Student: This site mixes exposed aromatic rings and backbone groups with charges of both signs. How can a small helical binder cover the greasy parts while satisfying the polar ones? The target is thioredoxin domain-containing protein 12 from Panpulmonata, possibly just one domain of it.

Target: MRRLFVRLSQLGTVFGISLTTGTNDRGWGDRYDWHSLDEAFHKARTEDKPMMVVIHKMTCAACQAQKRWFSRSPRIFELSKNFVMVNLEVHEVPKNPDFSPDGHYVPRILFFTPGGRLMSQVKFHYNKEYQYTYPDEHDLARSMMLIIDKKV

Starting 89-residue minibinder: DEVEELMEEYIKLIEALIQKAKENPDINEDEQAKIAEEFDELWNELFQKMRELSKKKGGGDRKKLMKKLRIKKRYYLILLMKYFVREYE

Structure prediction before any mutation:
């Protein structure tokens, strides 16, 4: 019974219920089209779009601070339409080193090419210690624009 | 000179918040969130007051001031984030 219910729920989600919203937004904003990591790699390749991966932990204060401006930013929302959007909790992060270029910490925002390669050069350059933690929407938008404008 | 006085007033408060975070490495997540929220409120308030003060100035001078504020906020955010980013494993 439980196995059939899970499969039926997943089919329903695929066909209609999630067309305007992705998977779980986890408070990062329900207007974003969130995808699971596996869906995102497929979609990025087929649509020739980069991926934007937000890595977080629910109880992390820095994550909560980032979530407040991220979820409310009209500019990040408009820019996000050019990306396949993913949010991962810490336990969902692959062991692959491409998901931890400068260490294991939260929050992080990583960008991947449509082919699934980490764009490690797209980062917040002003913090040598935590290079993938963006302090505000302006610095995040700058990185997103670099990718959109194909300047990286 | 009003700009400089206002800046000094708020930077003092912001530095006190960062010092509070530095001196209390064992505070719980709820207290860290309160510090982060207060930091944002101080900066928002400073931006609002500087915007009002800059209405006496030409458009170029106002734009330059607001850019200076954003750069300065970034610097203090980096200092604060050292204490709130969570390493794991």
């Amino acid at each position: 019974m439980r196995r059939l219910f899970v499969r039926l729920s997943q089919l329903g989600t695929v066909f209609g219920i999630s067309l305007t919203t992705g998977t779980n937004d986890r408070g990062w904003g329900d207007r974003y089209d969130w995808h699971s990591l596996d869906e995102a790699f497929h979609k990025a390749r087929t649509e020739d779009k980069p991926m934007m991966v937000v890595i977080h932990k629910m109880t992390c204060a820095a994550c909560q601070a980032q979530k407040r401006w991220f979820s409310r930013s009209p500019r990040i929302f408009e820019l996000s339409k050019n990306f396949v959007m993913v949010n991962l909790e810490v336990h969902e992060v692959p062991k692959n080193p491409d998901f931890s270029p400068d260490g294991h910490y939260v929050p992080r925002i990583l960008f991947f090419t449509p082919g699934g390669r980490l764009m490690s050069q797209v980062k917040f350059h002003y913090n040598k210690e935590y290079q993938y933690t963006y302090p505000d929407e302006h610095d995040l938008a700058r990185s997103m624009m670099l990718i959109i404008d194909k300047k990286v | 000179d009003e700009v400089e006085e206002l800046m000094e007033e708020y930077i003092k408060l912001i530095e006190a918040l960062i010092q509070k975070a530095k001196e209390n490495p064992d505070i719980n997540e709820d207290e860290q969130a309160k510090i982060a929220e207060e930091f944002d409120e101080l900066w928002n308030e400073l931006f609002q007051k500087m915007r009002e003060l800059s209405k006496k100035k030409g458009g170029g001078d106002r734009k330059k001031l607001m850019k200076k504020l954003r750069i300065k906020k970034r610097y203090y955010l980096i200092l604060l984030m050292k204490y709130f980013v969570r390493e794991y494993e």

Tutor: The binder's second helix lies by the target's Ala61 and Arg68, its third helix crosses the target's Phe124, Tyr126 and Pro135, and its tail follows the target loop from His104 to Val106. All structures and binding effects here are model predictions, so experiments might disagree. Each candidate carries mutations in the binder and is compared with the template, the best design so far.

Student: Does R74S/V85L raise, lower or preserve binding?

Tutor: It lowers predicted binding. In the third helix, Arg74 lies against the target's Phe124 and Tyr126 and forms a salt bridge with Asp139. Serine hydrogen-bonds to the target's Asp136 and Asp139 but leaves the rings. In the tail, Leu85 keeps valine's contact with the target's Tyr130 but loses Tyr105. Either loss of aromatic contact could matter.

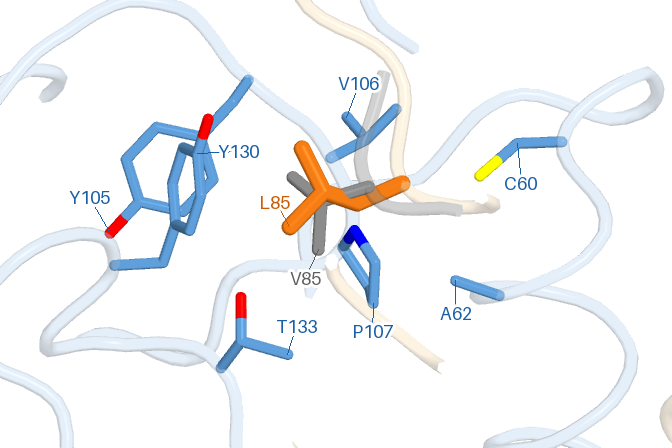
V85L near the target's Tyr105 and Tyr130, with the old side chain gray, the new one orange and target residues blue. The close-ups each come from a single predicted structure, whose polar contacts are dashed; only those that persist from model to model count as bonds in the text.

Student: Is D40E/V85T likely to be harmful?

Tutor: Yes, likely harmful in the model. Asp40, in the second helix, forms a salt bridge with the target's Arg68, which the longer glutamate fails to keep. Thr85 still touches both target tyrosines, though it puts a hydroxyl where valine has a methyl. The lost bridge and the added polarity are both plausible costs.

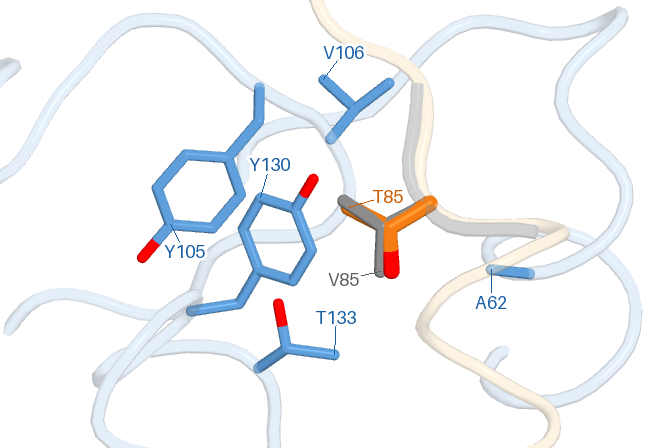
V85T beside the target's Tyr105 and Tyr130.

Student: Judge E87L/Y88M: does binding drop?

Tutor: Yes, it is predicted to drop sharply. In the template's tail, Glu87 hydrogen-bonds to the target's Tyr130, while Tyr88 rests against Val90 and His104 through Val106 and hydrogen-bonds to Arg108. Both replacements lack those side-chain oxygens. The candidate cannot be placed reliably, so its contacts offer no explanation.

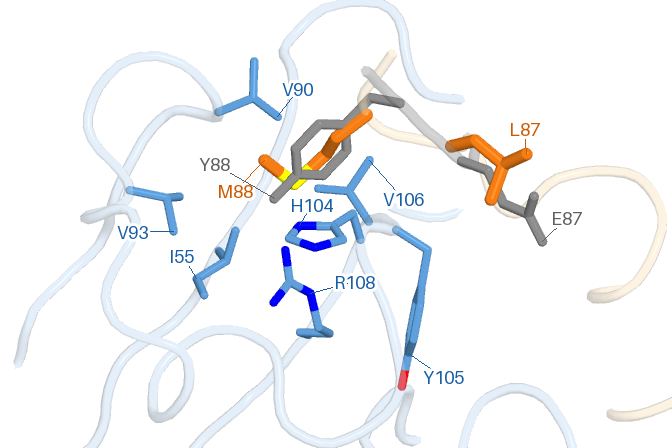
E87L/Y88M with the target's Val90, His104, Tyr105 and Arg108.

Student: What does E87L/Y88F do to binding?

Tutor: It greatly lowers predicted binding, again with no trustworthy placement. Phenylalanine keeps the ring of Tyr88 but lacks its hydroxyl, so a ring alone cannot rescue the pair. Leu87 is a shared suspect, but the mutations are not separated.

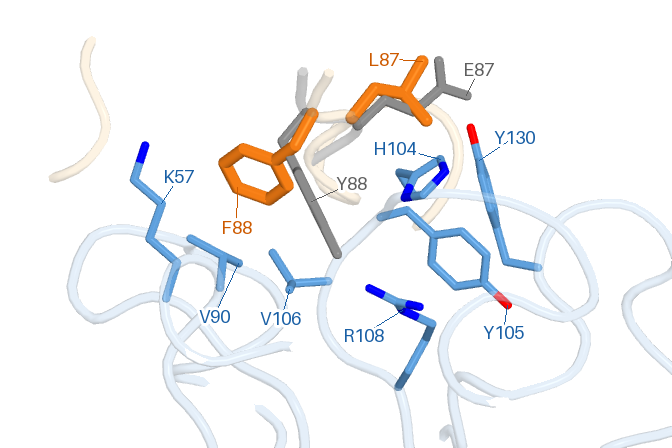
E87L/Y88F with the target's His104, Arg108 and Tyr130.

Student: Is A33P/E87D likely to hurt?

Tutor: Yes, the model expects harm. The shorter Asp87 loses the hydrogen bond to the target's Tyr130 and only grazes it. Pro33 touches the target's Gln64 more than alanine does, but proline lacks a backbone NH and may distort the second helix. Either could be responsible.

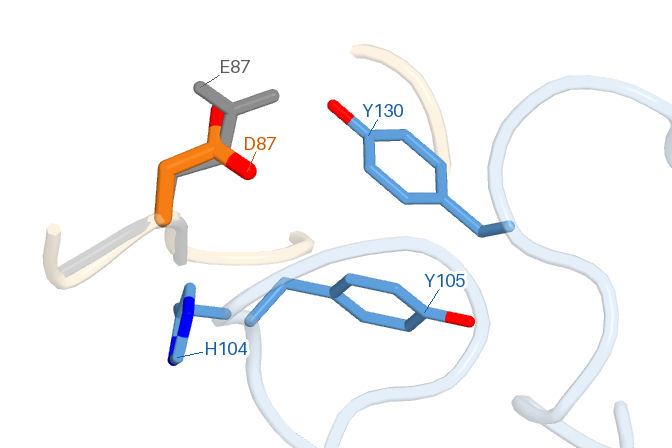
E87D near the target's His104, Tyr105 and Tyr130.

Student: With I78E/F84I, does binding drop?

Tutor: Yes, steeply, by prediction. Ile78, in the third helix, nestles against the target's Phe124, Tyr126 and Asn127. Glutamate retains only Phe124, and the binder's Arg74 leaves both rings. At that helix's end, Ile84 gains contact with the target's Ala61 and Ala62, where phenylalanine is only loosely engaged. A charge on the aromatic patch seems the likelier problem, though that is an inference.

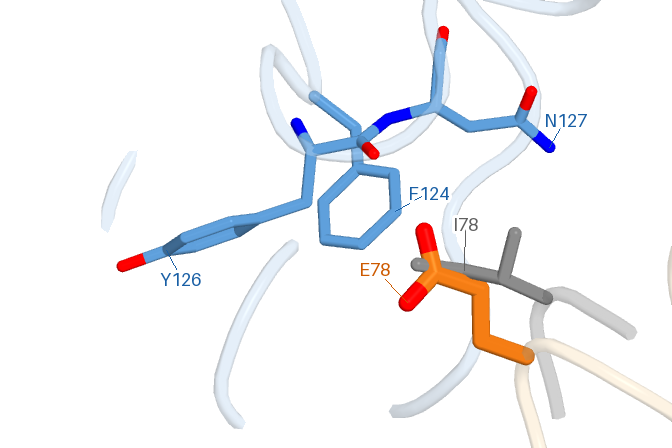
I78E beside the target's Phe124, Tyr126 and Asn127.

Student: Does E29Y/F47E raise, lower or preserve binding?

Tutor: It raises predicted binding, and this candidate becomes the template. In the second helix, Glu29 touches the target's Thr59 and Cys60 and hydrogen-bonds to the Ala61 backbone. Tyrosine gives up that bond and lies against Thr59 and Gln64, perhaps covering this uncharged surface better. The binder's Phe84 also settles onto the target's Ala61 and forms a backbone hydrogen bond with Ala62. Position 47 has no lasting target contact either way, but an indirect contribution remains possible.

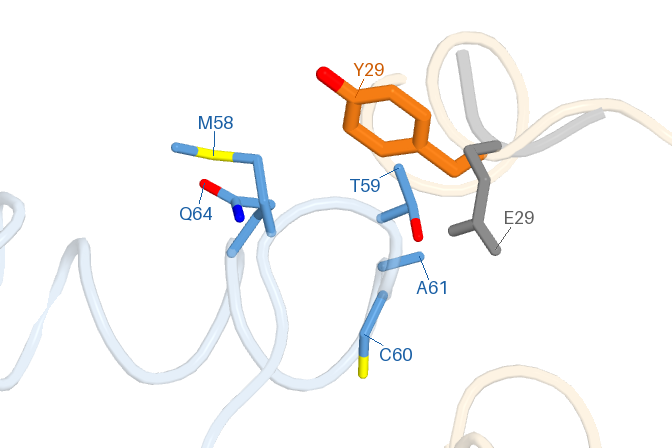
E29Y with the target's Thr59, Cys60, Ala61 and Gln64.

Student: Is R86K likely to be harmful?

Tutor: No, likely neutral in the model, so the template stays. In the tail, lysine loses arginine's hydrogen bond to the target's Thr59 backbone and stays near the like-charged Lys57. It keeps the Cys60 contact and the backbone hydrogen bond to Val106, which may matter more than the side chain's tip.

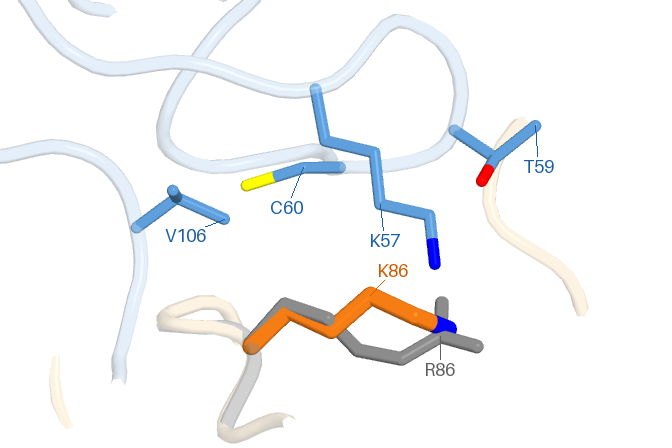
R86K among the target's Lys57, Thr59, Cys60 and Val106.

Student: Judge I78L/F84H: does binding drop?

Tutor: Yes, a large drop is predicted. Leu78 trades the target's Tyr126 for Pro135, while His84 keeps phenylalanine's contacts but is more polar. The binder's Tyr29 also leaves the target's Thr59. Both replacements of Ile78 lose Tyr126, suggesting that isoleucine's shape matters, but each comes with a mutation at 84.

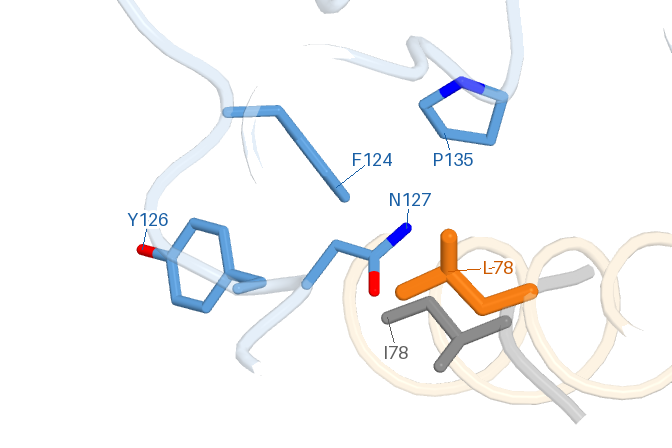
I78L with the target's Phe124, Tyr126, Asn127 and Pro135.

Student: Which way does R86A/Y88M move binding?

Tutor: It roughly preserves predicted binding, and the template is unchanged. Ala86 keeps its backbone bond to the target's Val106 and no longer puts a charge near Lys57. Met88 loses the target's Arg108 and Tyr105, but touches Val90 and Val93 and keeps the backbone bond to His104. Those backbone bonds may be what holds the tail. Since Met88 is tolerated here, suspicion for the earlier collapses shifts toward Leu87, although the template differs.

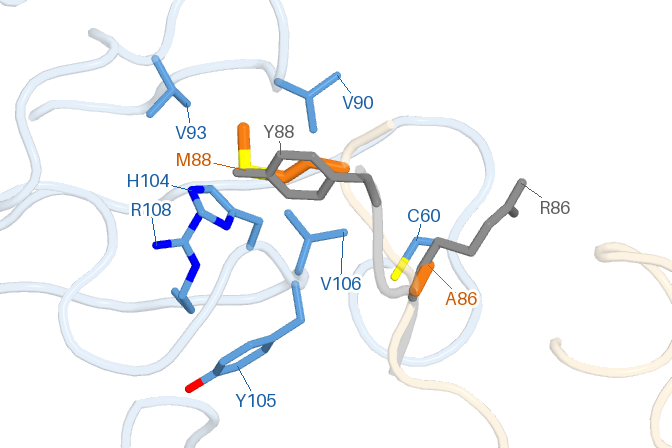
R86A/Y88M with the target's Cys60, Val90, Val93, His104 and Val106.

Student: Is E87Q likely to do harm?

Tutor: No, it is computed to be neutral, and Glu87 stays. Glutamine loses the hydrogen bond to the target's Tyr130 but also removes a negative charge near Glu129. Those effects may cancel, or both may be small. Either way, that hydrogen bond looks dispensable, so its loss alone hardly explains the aspartate or leucine candidates.

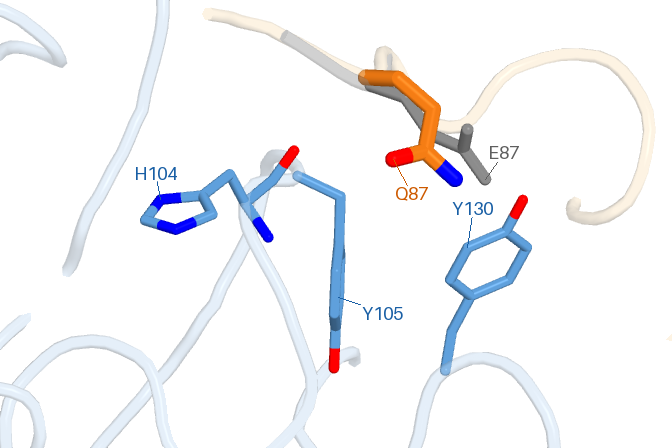
E87Q near the target's His104, Tyr105 and Tyr130.

Student: With A33N, does binding drop?

Tutor: No, it is predicted to climb, giving a new template. Ala33 only brushes the target's Ala61, whereas asparagine hydrogen-bonds to Arg68, and the binder's Glu37 gains a salt bridge to that arginine too. A guanidinium group can donate several hydrogen bonds, so offering it more oxygens plausibly explains the gain.

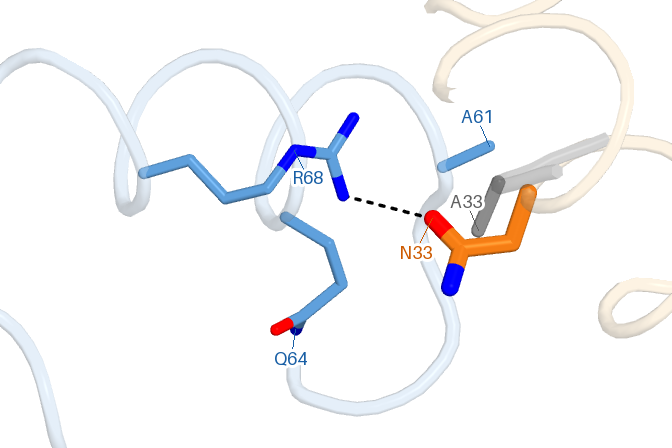
A33N with the target's Ala61, Gln64 and Arg68.

Student: Does N33S/R70P raise, lower or preserve binding?

Tutor: It lowers predicted binding. Ser33 loses the hydrogen bond to the target's Arg68, probably because it is too short. In the third helix, Pro70 gives up arginine's contact with the target's His138 and may disturb the helix. The blame could lie with either.

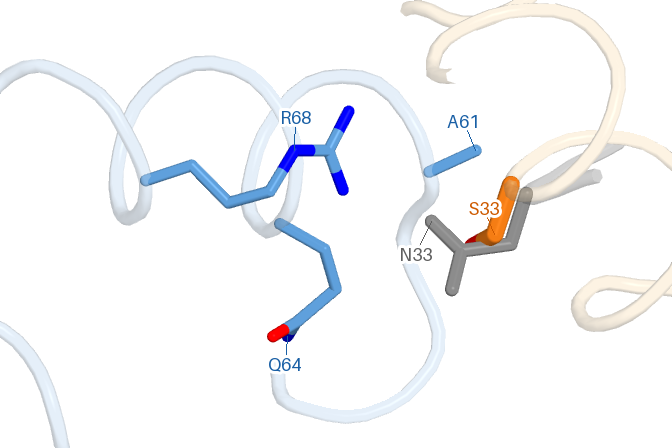
N33S with the target's Ala61, Gln64 and Arg68.

Student: Is R70I likely to be harmful?

Tutor: No, likely neutral by prediction, so the template keeps Arg70. Isoleucine leans on the target's His138 as arginine does, suggesting that this contact needs some hydrocarbon bulk and has little use for the charge.

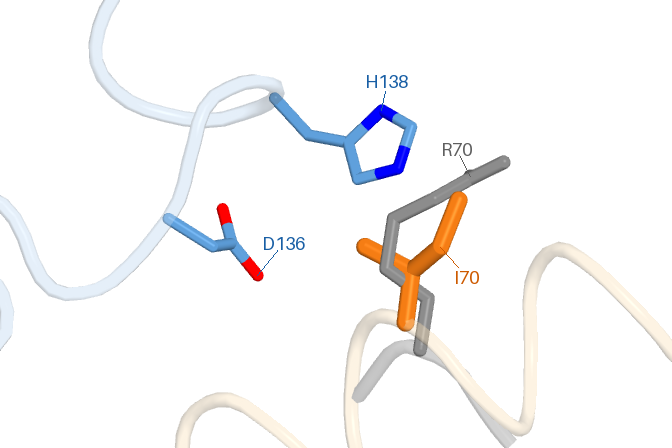
R70I beside the target's Asp136 and His138.

Student: Judge N33Y: does binding drop?

Tutor: Yes, it drops heavily in the model. Tyr33 lies against the target's Gln64 and loses the hydrogen bond to Arg68. The binder's Phe84 also loses its backbone bond to the target's Ala62, so the bulky ring may be nudging the binder out of position.

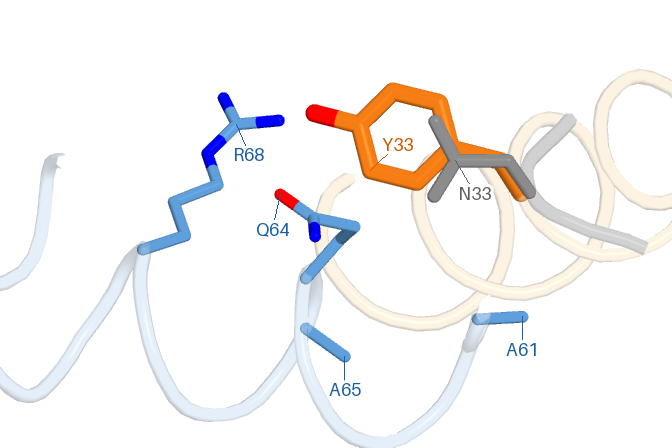
N33Y with the target's Ala61, Gln64, Ala65 and Arg68.

Student: How does E37N/V85Q affect binding?

Tutor: It lowers predicted binding a great deal. In the second helix, Asn37 replaces the salt bridge to the target's Arg68 with a hydrogen bond, and the binder's Asn33 loses its own bond there. Gln85, like leucine earlier, keeps the target's Tyr130 but loses Tyr105. Both regions appear weakened, and their shares cannot be separated.

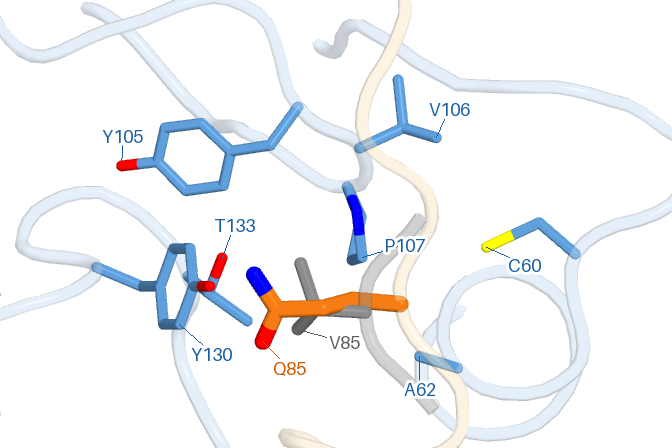
V85Q near the target's Tyr105 and Tyr130.

Student: Is A36T/R70I likely to be harmful?

Tutor: No, the model finds it likely beneficial, and both mutations are kept. In the second helix, Ala36 only skims the target's Ala65 and Arg68. Threonine fits against Ala61 and Ala65 and hydrogen-bonds to Arg68 through both side chain and backbone, although the binder's Glu37 loses its salt bridge. Ile70 still touches the target's His138. Because R70I alone is neutral on the same template, Thr36 probably supplies the gain, with a methyl for the alanines and a hydroxyl for the arginine.

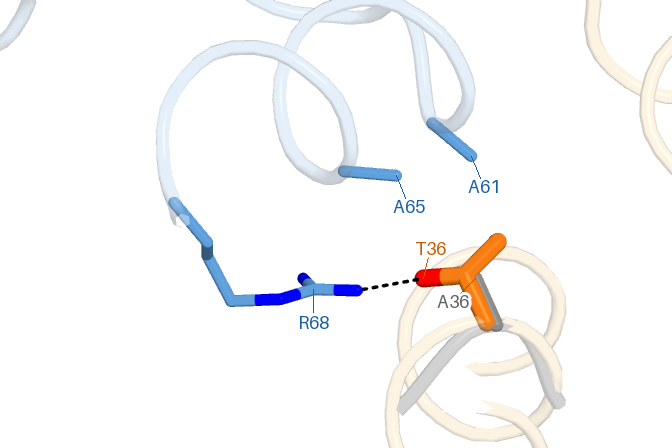
A36T with the target's Ala61, Ala65 and Arg68.

Student: Which design is best overall?

Tutor: That last candidate, carrying E29Y/A33N/A36T/F47E/R70I. Its predicted binding is far better than the starting design's, and its interface is modelled with confidence.

Final design: DEVEELMEEYIKLIEALIQKAKENPDINYDEQNKITEEFDELWNELEQKMRELSKKKGGGDRKKLMKKLIIKKRYYLILLMKYFVREYE

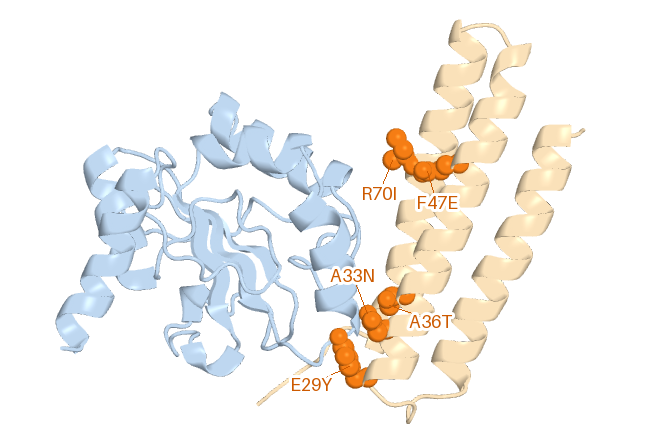
The final complex, with the target pale blue, the binder pale orange and side chains that differ from the start as orange spheres.

Student: So what does this target want from a binder?

Tutor: The predictions favor oxygen-bearing side chains of the right reach around the target's Arg68, supplied by the binder's Asn33, Thr36 and Asp40. Nearby, they favor the binder's Tyr29 and Phe84 covering the target's stretch from Thr59 to Gln64. The target's aromatic surfaces seem best served by the binder's Arg74 and Ile78 at Phe124 and Tyr126, with Arg74 also pairing with Asp139, and by compact Val85 at Tyr105 and Tyr130. Much of that evidence comes from paired mutations.

The tail should keep its backbone bonds from positions 86 and 88 to the target's Val106 and His104. There is more freedom in those side chains, position 87 accepts glutamate or glutamine, and position 70 accepts arginine or isoleucine.

The clearest thing to avoid is a bulky ring at 33. More tentatively, the predictions disfavor leucine at 87, charge or altered branching at 78, longer or more polar side chains at 85, and proline within the contacting helices.